User: I have an antibody Fv designed against primosomal replication protein N from Pseudomonadota. How does it sit?

Target: MNQEEAAENPNKFGEAGKAGENQFNLTAILVAKSILRYTPAGLPICEFELEHESEQLEASKPRMVKCTVSAVALGVAANQVNGLEVGSLKNWSGFIALRSHKSKSLRFHVCAVREC

Starting design: VH: QVQLVESGGGVVRPGRSLRLSCAASGFTISSSDLNWVRQAPGKGLEWVAYILYALDGTYYRDSVKGRFTISRDDSKNTLYLQMNSLRTEDTAVYYCARTDLTYEYETGKYEYDVVWGLGTTVTVSS VL: DIVMTQSPLSLSVTPGEPASISCRSSQSLLNSDGINMLDWYLQKPGHSPQLLIYLASNRASGVPDRFSGSGSGTEYTLKISRVEAEDVGVYYCMQRLDAPLTFGQGTKLEIK

Backbone model:
């Protein structure tokens, strides 16, 4: 995706390129994926859903966590996801963002997919 | 039927503003990537901007950055181009266009849904 | 910006004869999938552009089979096997590999 003008309008967290940490990592099963699409400028996009289940410690107490996460991948990552079978268990990494600036719903932008 | 219809063109002096509208029918713009393309009199086609549905992204040619704003109103099924600080070189017919490309893995086939509007004329002159 | 260069800029063709239009790009139009991100449009007199060929070689719906596209990387060709009167207009190649999207200068096809 073409990001415009970040270098011309540096943010208050730092000079060119520093926007703060946003790293999201999830072990999850691919449970659904969209048809592969392309932006007007030829960038592949794949939208998909991930299912996660784990046991986590929260305030020193164990709890079970189950969730489905809406995700999107662009470029090379989109092609990787497009080539995966539904049911694949992988380690997914990327960042989170709003689905749109008018939405309160989040979406996981997957940048890399690795074997577990 | 699938259709795009532009409106809002006219004759204005340099430095003024216009807002172009592109009304869609036969499909919902909320799931489409949309473009503005212009053509100066007697000249070729020139891309102006596009807006993505999936990522809420907007992109502009350099000569219009900071002056033009592409936007959409999904409740009205309408694409807009707000054109500020107009210059004589902005004189053109303005088209809106849908350009949705998909790949079907099972068949190995591409599908390209392309629709162009009829155009609306903008004339910037003193 | 990716520069698109068409040749020739004008054609005058006798009906029934073939026509060929070339398009060169200043850099490869292959995307990360190995797909040639080049489309061909026809703008008939008084009309908006219409898609003829997409991704270098795929004929758009409703386009007669006398139109074909070929090429890869930086060189692309549109061919009309037998020109008809309805083919009059200006032909544009357009790259969709990267923003800004750019068109060739156009090739005007006329009937002799």
């Amino acid at each position: 995706m073409n990001q415009e003008e970040a270098a011309e309008n540096p943010n208050k967290f730092g000079e060119a390129g520093k926007a703060g940490e946003n790293q999201f990592n999830l072990t999850a099963i691919l449970v659904a994926k969209s048809i592969l699409r392309y932006t007007p400028a030829g960038l592949p996009i794949c939208e998909f859903e991930l299912e996660h289940e784990s046991e986590q410690l929260e305030a020193s107490k164990p709890r079970m966590v189950k969730c489905t996460v809406s995700a999107v991948a662009l470029g090379v990552a989109a092609n990787q996801v497009n080539g995966l079978e539904v049911g694949s268990l992988k380690n997914w990494s990327g960042f989170i963002a709003l689905r749109s600036h008018k939405s309160k719903s989040l979406r996981f932008h997957v940048c890399a997919v690795r074997e577990c | 039927q699938v259709q795009l219809v532009e409106s809002g063109g006219g004759v204005v002096r340099p430095g003024r503003s216009l807002r172009l509208s592109c009304a869609a029918s036969g499909f919902t713009i909320s799931s489409s990537d949309l473009n503005w393309v212009r053509q100066a009199p007697g000249k070729g086609l020139e891309w102006v901007a596009y807006i993505l549905y999936a990522l809420d992204g907007t992109y502009y040619r350099d000569s219009v950055k900071g002056r033009f704003t592409i936007s959409r109103d999904d409740s009205k099924n309408t694409l807009y181009l707000q054109m500020n600080s107009l210059r004589t070189e902005d004189t053109a017919v303005y088209y809106c266009a849908r350009t949705d490309l998909t790949y079907e893995y099972e068949t190995g086939k591409y599908e390209y849904d392309v629709v162009w509007g009829l155009g609306t004329t903008v004339t910037v002159s003193s | 910006d990716i520069v698109m260069t068409q040749s020739p800029l004008s054609l005058s063709v006798t009906p029934g004869e073939p026509a060929s239009i070339s398009c060169r790009s200043s850099q490869s139009l292959l995307n990360s999938d190995g797909i040639n991100m080049l489309d061909w449009y026809l703008q008939k007199p008084g009309h908006s552009p219409q898609l003829l060929i997409y991704l270098a070689s795929n004929r758009a719906s409703g386009v007669p089979d006398r139109f074909s596209g070929s090429g890869s990387g930086t060189e692309y060709t549109l061919k009309i096997s037998r020109v008809e009167a309805e083919d009059v207009g200006v032909y544009y190649c357009m790259q969709r590999l990267d923003a800004p999207l750019t068109f060739g200068q156009g090739t005007k096809l006329e009937i002799k």

Reply: Every structure and binding effect here is a model's prediction, with no assay behind it. Numbering is sequential along each chain; H: and L: mark the binder's heavy and light chains, and unprefixed residues are the target's.

H:Tyr50, H:Leu52, L:Arg96 and L:Leu101 gather around Pro40 in a target loop. CDR-H3 forms backbone hydrogen bonds with Leu36 and Tyr38, while H:Tyr53 hydrogen-bonds to Arg37 and Glu47. This is our first template, the best design so far, against which each variant is judged.

User: What happens with H:tyrosine 50 to glycine plus H:tyrosine 53 to glutamine?

Reply: The variant ranks far worse. These CDR-H2 swaps remove one ring from Pro40 and Ala41 and another from Arg37. Lost packing is a plausible cause, but the variant cannot be placed reliably, and neither swap can be singled out.

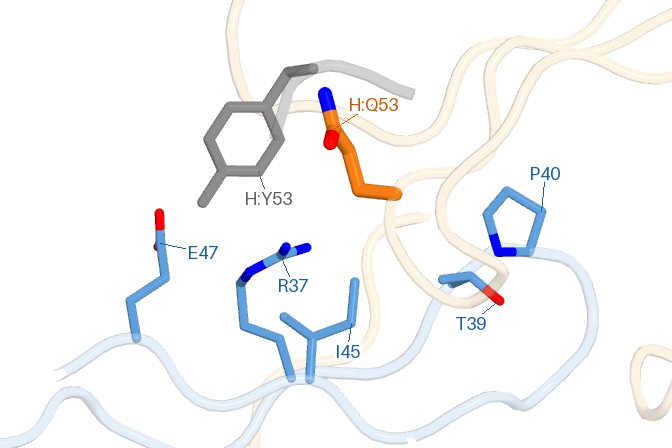
H:tyrosine 53 to glutamine, overlaid on the template's pose, with the old side chain gray, the new one orange, and target residues including Arg37 and Glu47 blue. These views use one predicted model apiece and draw its polar contacts as dashes; a bond that most other predictions lack is treated as absent in the text.

User: And H:threonine 99 to isoleucine with L:serine 32 to arginine?

Reply: This pair is expected to hurt. In the template, H:Thr99 in CDR-H3 only grazes Pro40, as L:Ser32 in CDR-L1 does Asn79. The variant's placement is uncertain, so contacts cannot explain the drop.

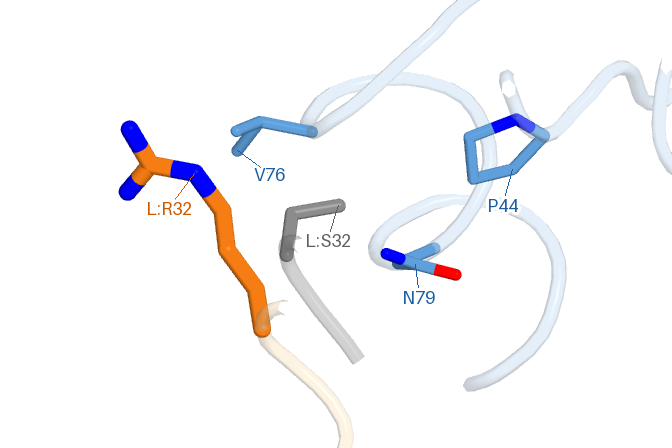
L:serine 32 to arginine, with Pro44, Val76 and Asn79.

User: What about H:aspartate 56 to tyrosine and L:leucine 101 to tryptophan?

Reply: It scores far below the template. H:Asp56 in CDR-H2 hydrogen-bonds to His101, and L:Leu101 in CDR-L3 rests against Pro40 and Ala41. Large rings may crowd either spot, though no dependable structure emerges to check this.

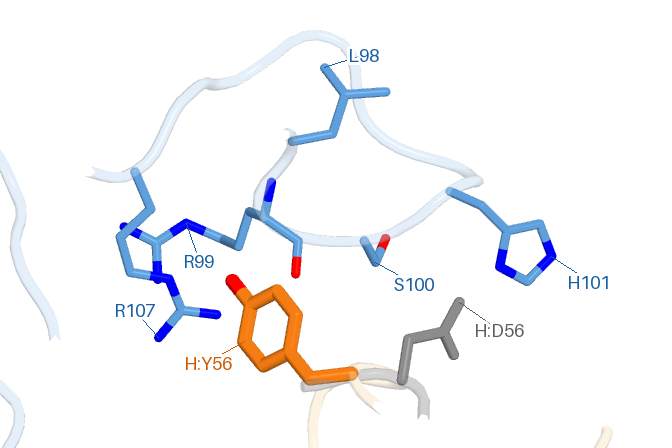
H:aspartate 56 to tyrosine, overlaid on the template's pose near Ser100 and His101.

User: What does H:tyrosine 103 to arginine do?

Reply: The variant is expected to be a stronger binder and becomes the template. This CDR-H3 position keeps its backbone hydrogen bond and packing with Leu36, and adds a hydrogen bond to Asn79. Arginine's long stem probably stands in for the ring while its tip reaches a polar partner.

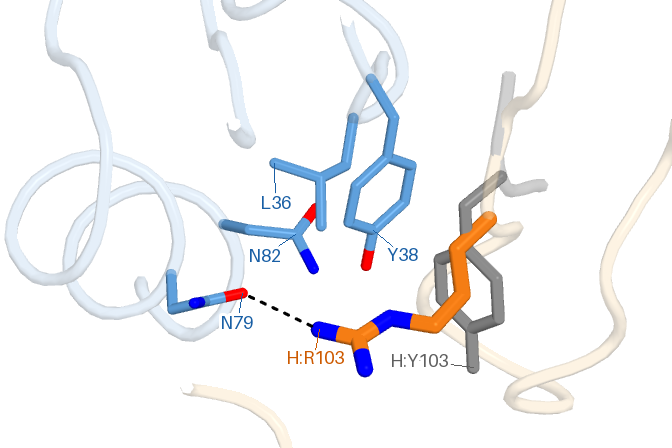
H:tyrosine 103 to arginine, with Leu36, Tyr38 and Asn79.

User: How about H:leucine 52 to phenylalanine with H:leucine 101 to tryptophan?

Reply: That ranks far worse. The template's H:Leu52 lies against Thr39, and H:Leu101 holds Tyr38 through both backbone and side chain. Aromatic replacements may be too bulky, but their contacts cannot be predicted with confidence.

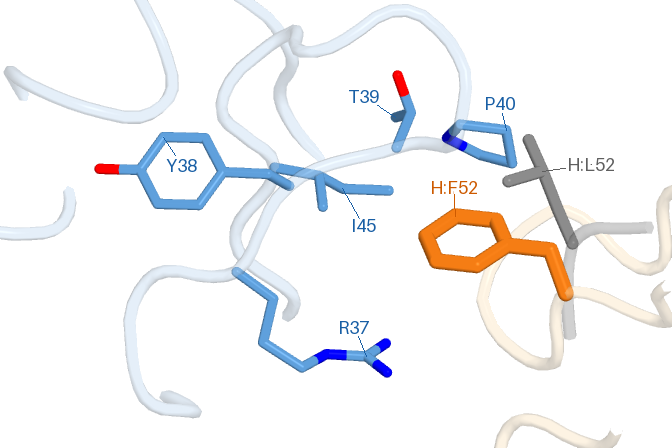
H:leucine 52 to phenylalanine, with Thr39, Pro40 and Ile45.

User: And H:leucine 55 to tyrosine plus L:leucine 97 to tyrosine?

Reply: It ranks about the same, so the template stays. In CDR-H2, H:Tyr55 keeps the Leu74 contact and adds His109, while L:Tyr97 in CDR-L3 remains peripheral. Some packing appears elsewhere, but hydrogen bonds from H:Asp56 to the His101 side chain and from H:Arg103 to Asn79 disappear. Gains and losses may cancel.

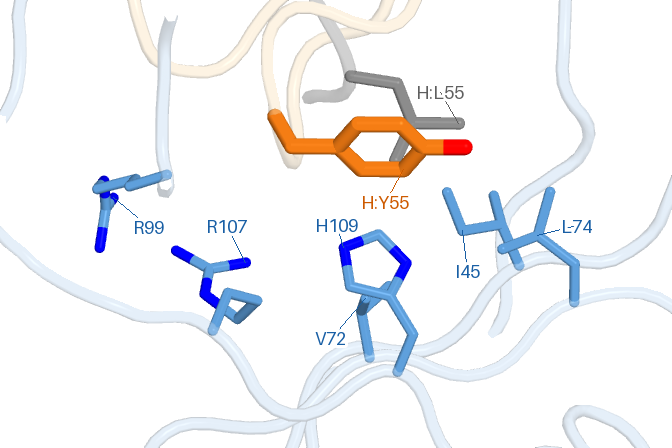
H:leucine 55 to tyrosine, with Leu74 and His109.

User: What about H:tyrosine 50 to leucine alone?

Reply: This is expected to be a much weaker binder. Tyrosine covers Pro40 and Ala41, whereas leucine reaches only Pro40. Despite new packing by neighbors, H:Asp33 leaves Pro40 and L:Arg96 loses its hydrogen bond to the Thr39 backbone. The broad ring may help seat this whole target loop.

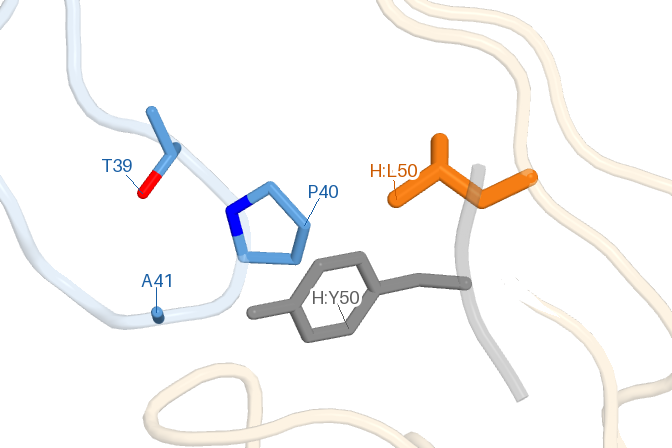
H:tyrosine 50 to leucine, with Thr39, Pro40 and Ala41.

User: And H:threonine 99 to isoleucine by itself?

Reply: It scores below the template, so this swap is unfavorable even without its earlier partner. Threonine's faint touch on Pro40 gives way to no consistent contact, while H:Leu52 gains packing there. These small changes do not explain the result.

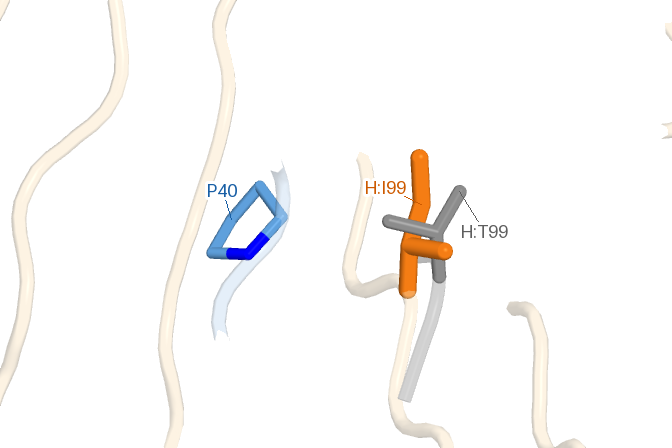
H:threonine 99 to isoleucine, with Pro40.

User: What comes of H:tyrosine 53 to lysine with H:tyrosine 110 to methionine?

Reply: The variant scores about level with the template and is not kept. Lysine replaces the hydrogen bond to Glu47 with a salt bridge but puts positive charge beside Arg37, perhaps an even trade. H:Met110 in CDR-H3 preserves packing against Tyr38, while H:Arg103 loses its bond to Asn79.

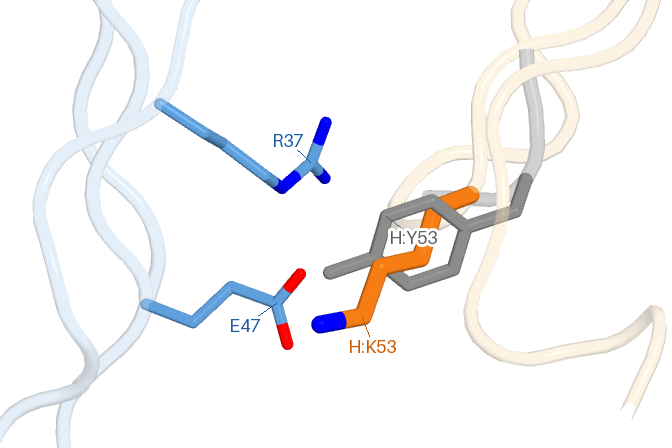
H:tyrosine 53 to lysine, with Arg37 and Glu47.

User: How about H:leucine 55 to aspartate and L:leucine 97 to isoleucine?

Reply: Together they are expected to help, and both enter the template. H:Asp55 gives up Leu74 and sits loosely near Arg99 and Arg107, while L:Ile97 still just brushes Ala41. H:Asp56 shifts its hydrogen bonding from His101 to Ser100, and L:Asn31 gains a bond to the Gly42 backbone. An acid may suit the nearby arginines, but no salt bridge appears and neither swap is isolated.

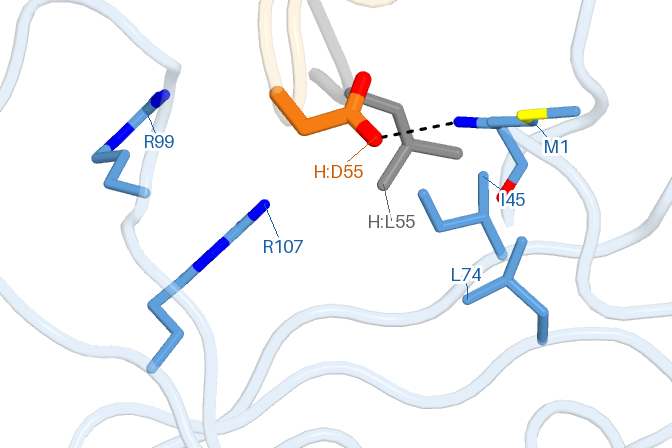
H:leucine 55 to aspartate, with Leu74, Arg99 and Arg107.

User: And H:leucine 101 to tryptophan with L:arginine 96 to alanine?

Reply: This variant scores far below the template. L:Arg96 in CDR-L3 rests against Pro40 and hydrogen-bonds to the backbones of Thr39 and Pro40, bonds an alanine side chain cannot make. Tryptophan again replaces the leucine beside Tyr38. No trustworthy structure results, and either swap could be responsible.

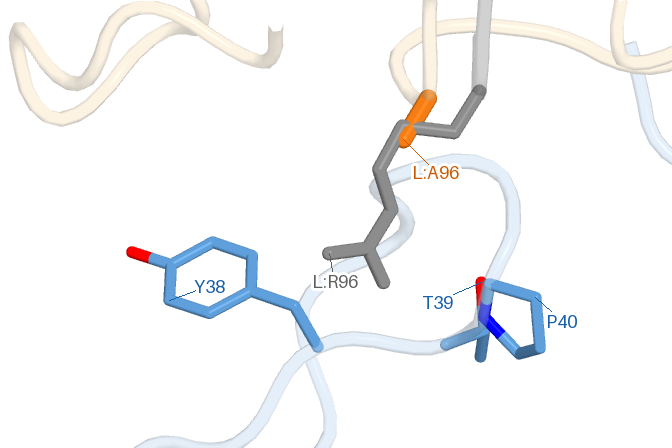
L:arginine 96 to alanine, with Tyr38, Thr39 and Pro40.

User: What does H:tyrosine 53 to glutamate do?

Reply: It is expected to hurt badly. Glutamate forms a salt bridge with Arg37 but faces Glu47 with a like charge where tyrosine offers a hydrogen bond. H:Asp56 also ends up near Glu47, and H:Ala54 loses its backbone bond to Arg107. The clustered acids probably cost more than pairing with Arg37 returns.

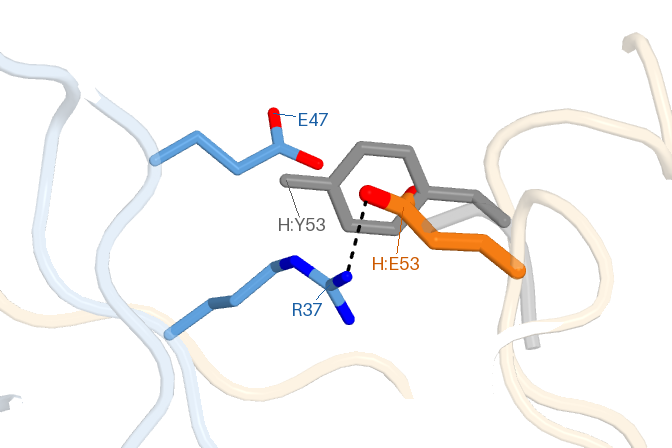
H:tyrosine 53 to glutamate, with Arg37 and Glu47.

User: What about H:alanine 54 to valine plus L:methionine 37 to phenylalanine?

Reply: The pair ranks better, and both swaps join the template. H:Val54 in CDR-H2 keeps the backbone bond to Arg107 and now presses against Ile45 and Glu47. In CDR-L1, L:Phe37 covers Tyr38 as well as Gly42, which methionine already reaches. H:Tyr50 and L:Leu101 regain Ala41, though some hydrogen bonds elsewhere disappear. Fuller nonpolar packing probably outweighs that loss, but the credit cannot be divided between the swaps.

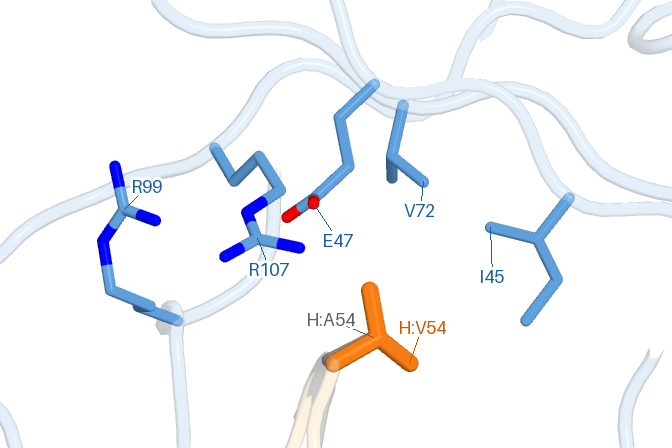
H:alanine 54 to valine, with Ile45, Glu47 and Arg107.

User: How about H:valine 54 to glutamate with H:leucine 101 to alanine?

Reply: That is expected to be a much weaker binder. H:Glu54 still touches Ile45 and gains a salt bridge with Arg37, but it loses the Arg107 bond and brings negative charge close to Glu47. H:Ala101 keeps both kinds of contact with Tyr38, using a smaller side chain. Repulsion from Glu47 would echo the glutamate one position earlier, although trimming the leucine may also matter.

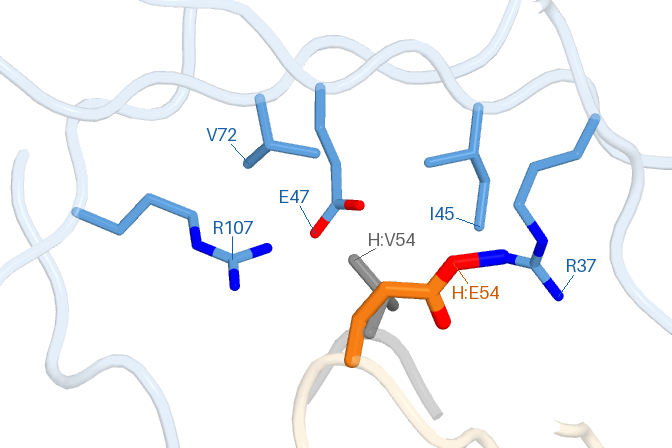
H:valine 54 to glutamate, with Arg37, Ile45, Glu47 and Arg107.

User: And H:leucine 101 to valine alone?

Reply: It ranks far worse. Valine retains the backbone bond and packing with Tyr38, yet H:Leu52 comes off Pro40 and H:Val54 off Glu47. A shorter side chain that branches next to the backbone may alter how CDR-H3 sits, but the contacts do not fully account for so large a drop.

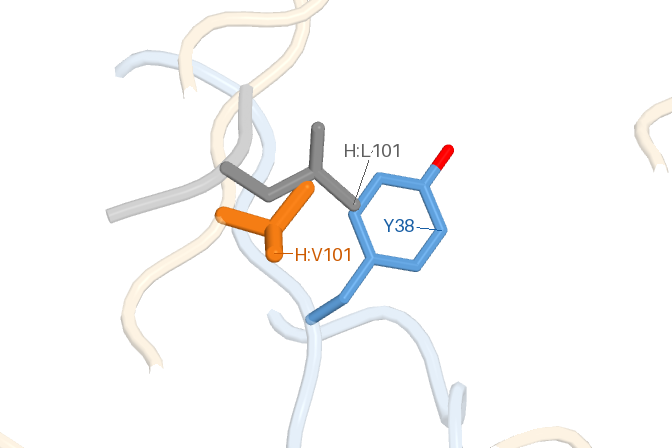
H:leucine 101 to valine, with Tyr38.

User: Which design is best overall?

Reply: The current template, which ranks far better than the start and has a confidently predicted interface. It carries H:alanine 54 to valine, H:leucine 55 to aspartate, H:tyrosine 103 to arginine, L:methionine 37 to phenylalanine and L:leucine 97 to isoleucine.

Final design: VH: QVQLVESGGGVVRPGRSLRLSCAASGFTISSSDLNWVRQAPGKGLEWVAYILYVDDGTYYRDSVKGRFTISRDDSKNTLYLQMNSLRTEDTAVYYCARTDLTREYETGKYEYDVVWGLGTTVTVSS VL: DIVMTQSPLSLSVTPGEPASISCRSSQSLLNSDGINFLDWYLQKPGHSPQLLIYLASNRASGVPDRFSGSGSGTEYTLKISRVEAEDVGVYYCMQRIDAPLTFGQGTKLEIK

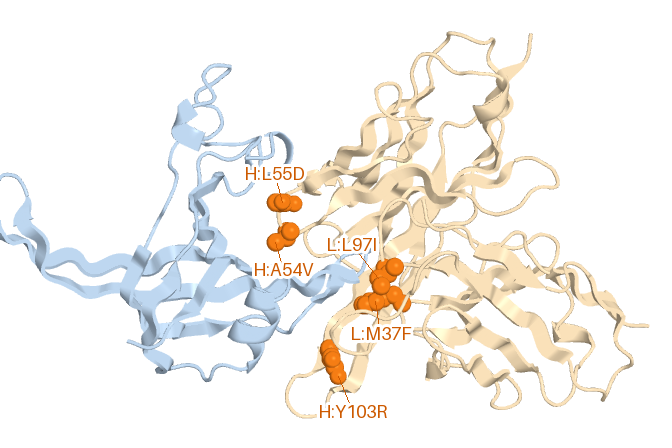
The whole final complex, with the target pale blue, the binder pale orange, and side chains that differ from the start as orange spheres.

User: What does this target want from a binder?

Reply: The predictions favor a close fit around Leu36 through Gly42. H:Tyr50, H:Leu52, L:Arg96 and L:Leu101 enclose Pro40, while H:Leu101 and H:Arg103 pair with the target's backbone. Single swaps support an aromatic ring at H:50, leucine over valine at H:101, threonine over isoleucine at H:99, and arginine over tyrosine at H:103, although its Asn79 bond is absent from the final design. At H:53, neutral tyrosine appears to suit the opposite charges of Arg37 and Glu47.

With support only from paired swaps, the predictions also favor a small branched hydrophobic residue at H:54 with an aromatic at L:37, and aspartate at H:55 with isoleucine at L:97.

They disfavor acids beside Glu47, even when these bridge to Arg37. Variants that put bulky rings at H:52, H:101 or L:101, or that remove L:Arg96, also fare poorly, though each carries a second swap that may share the blame.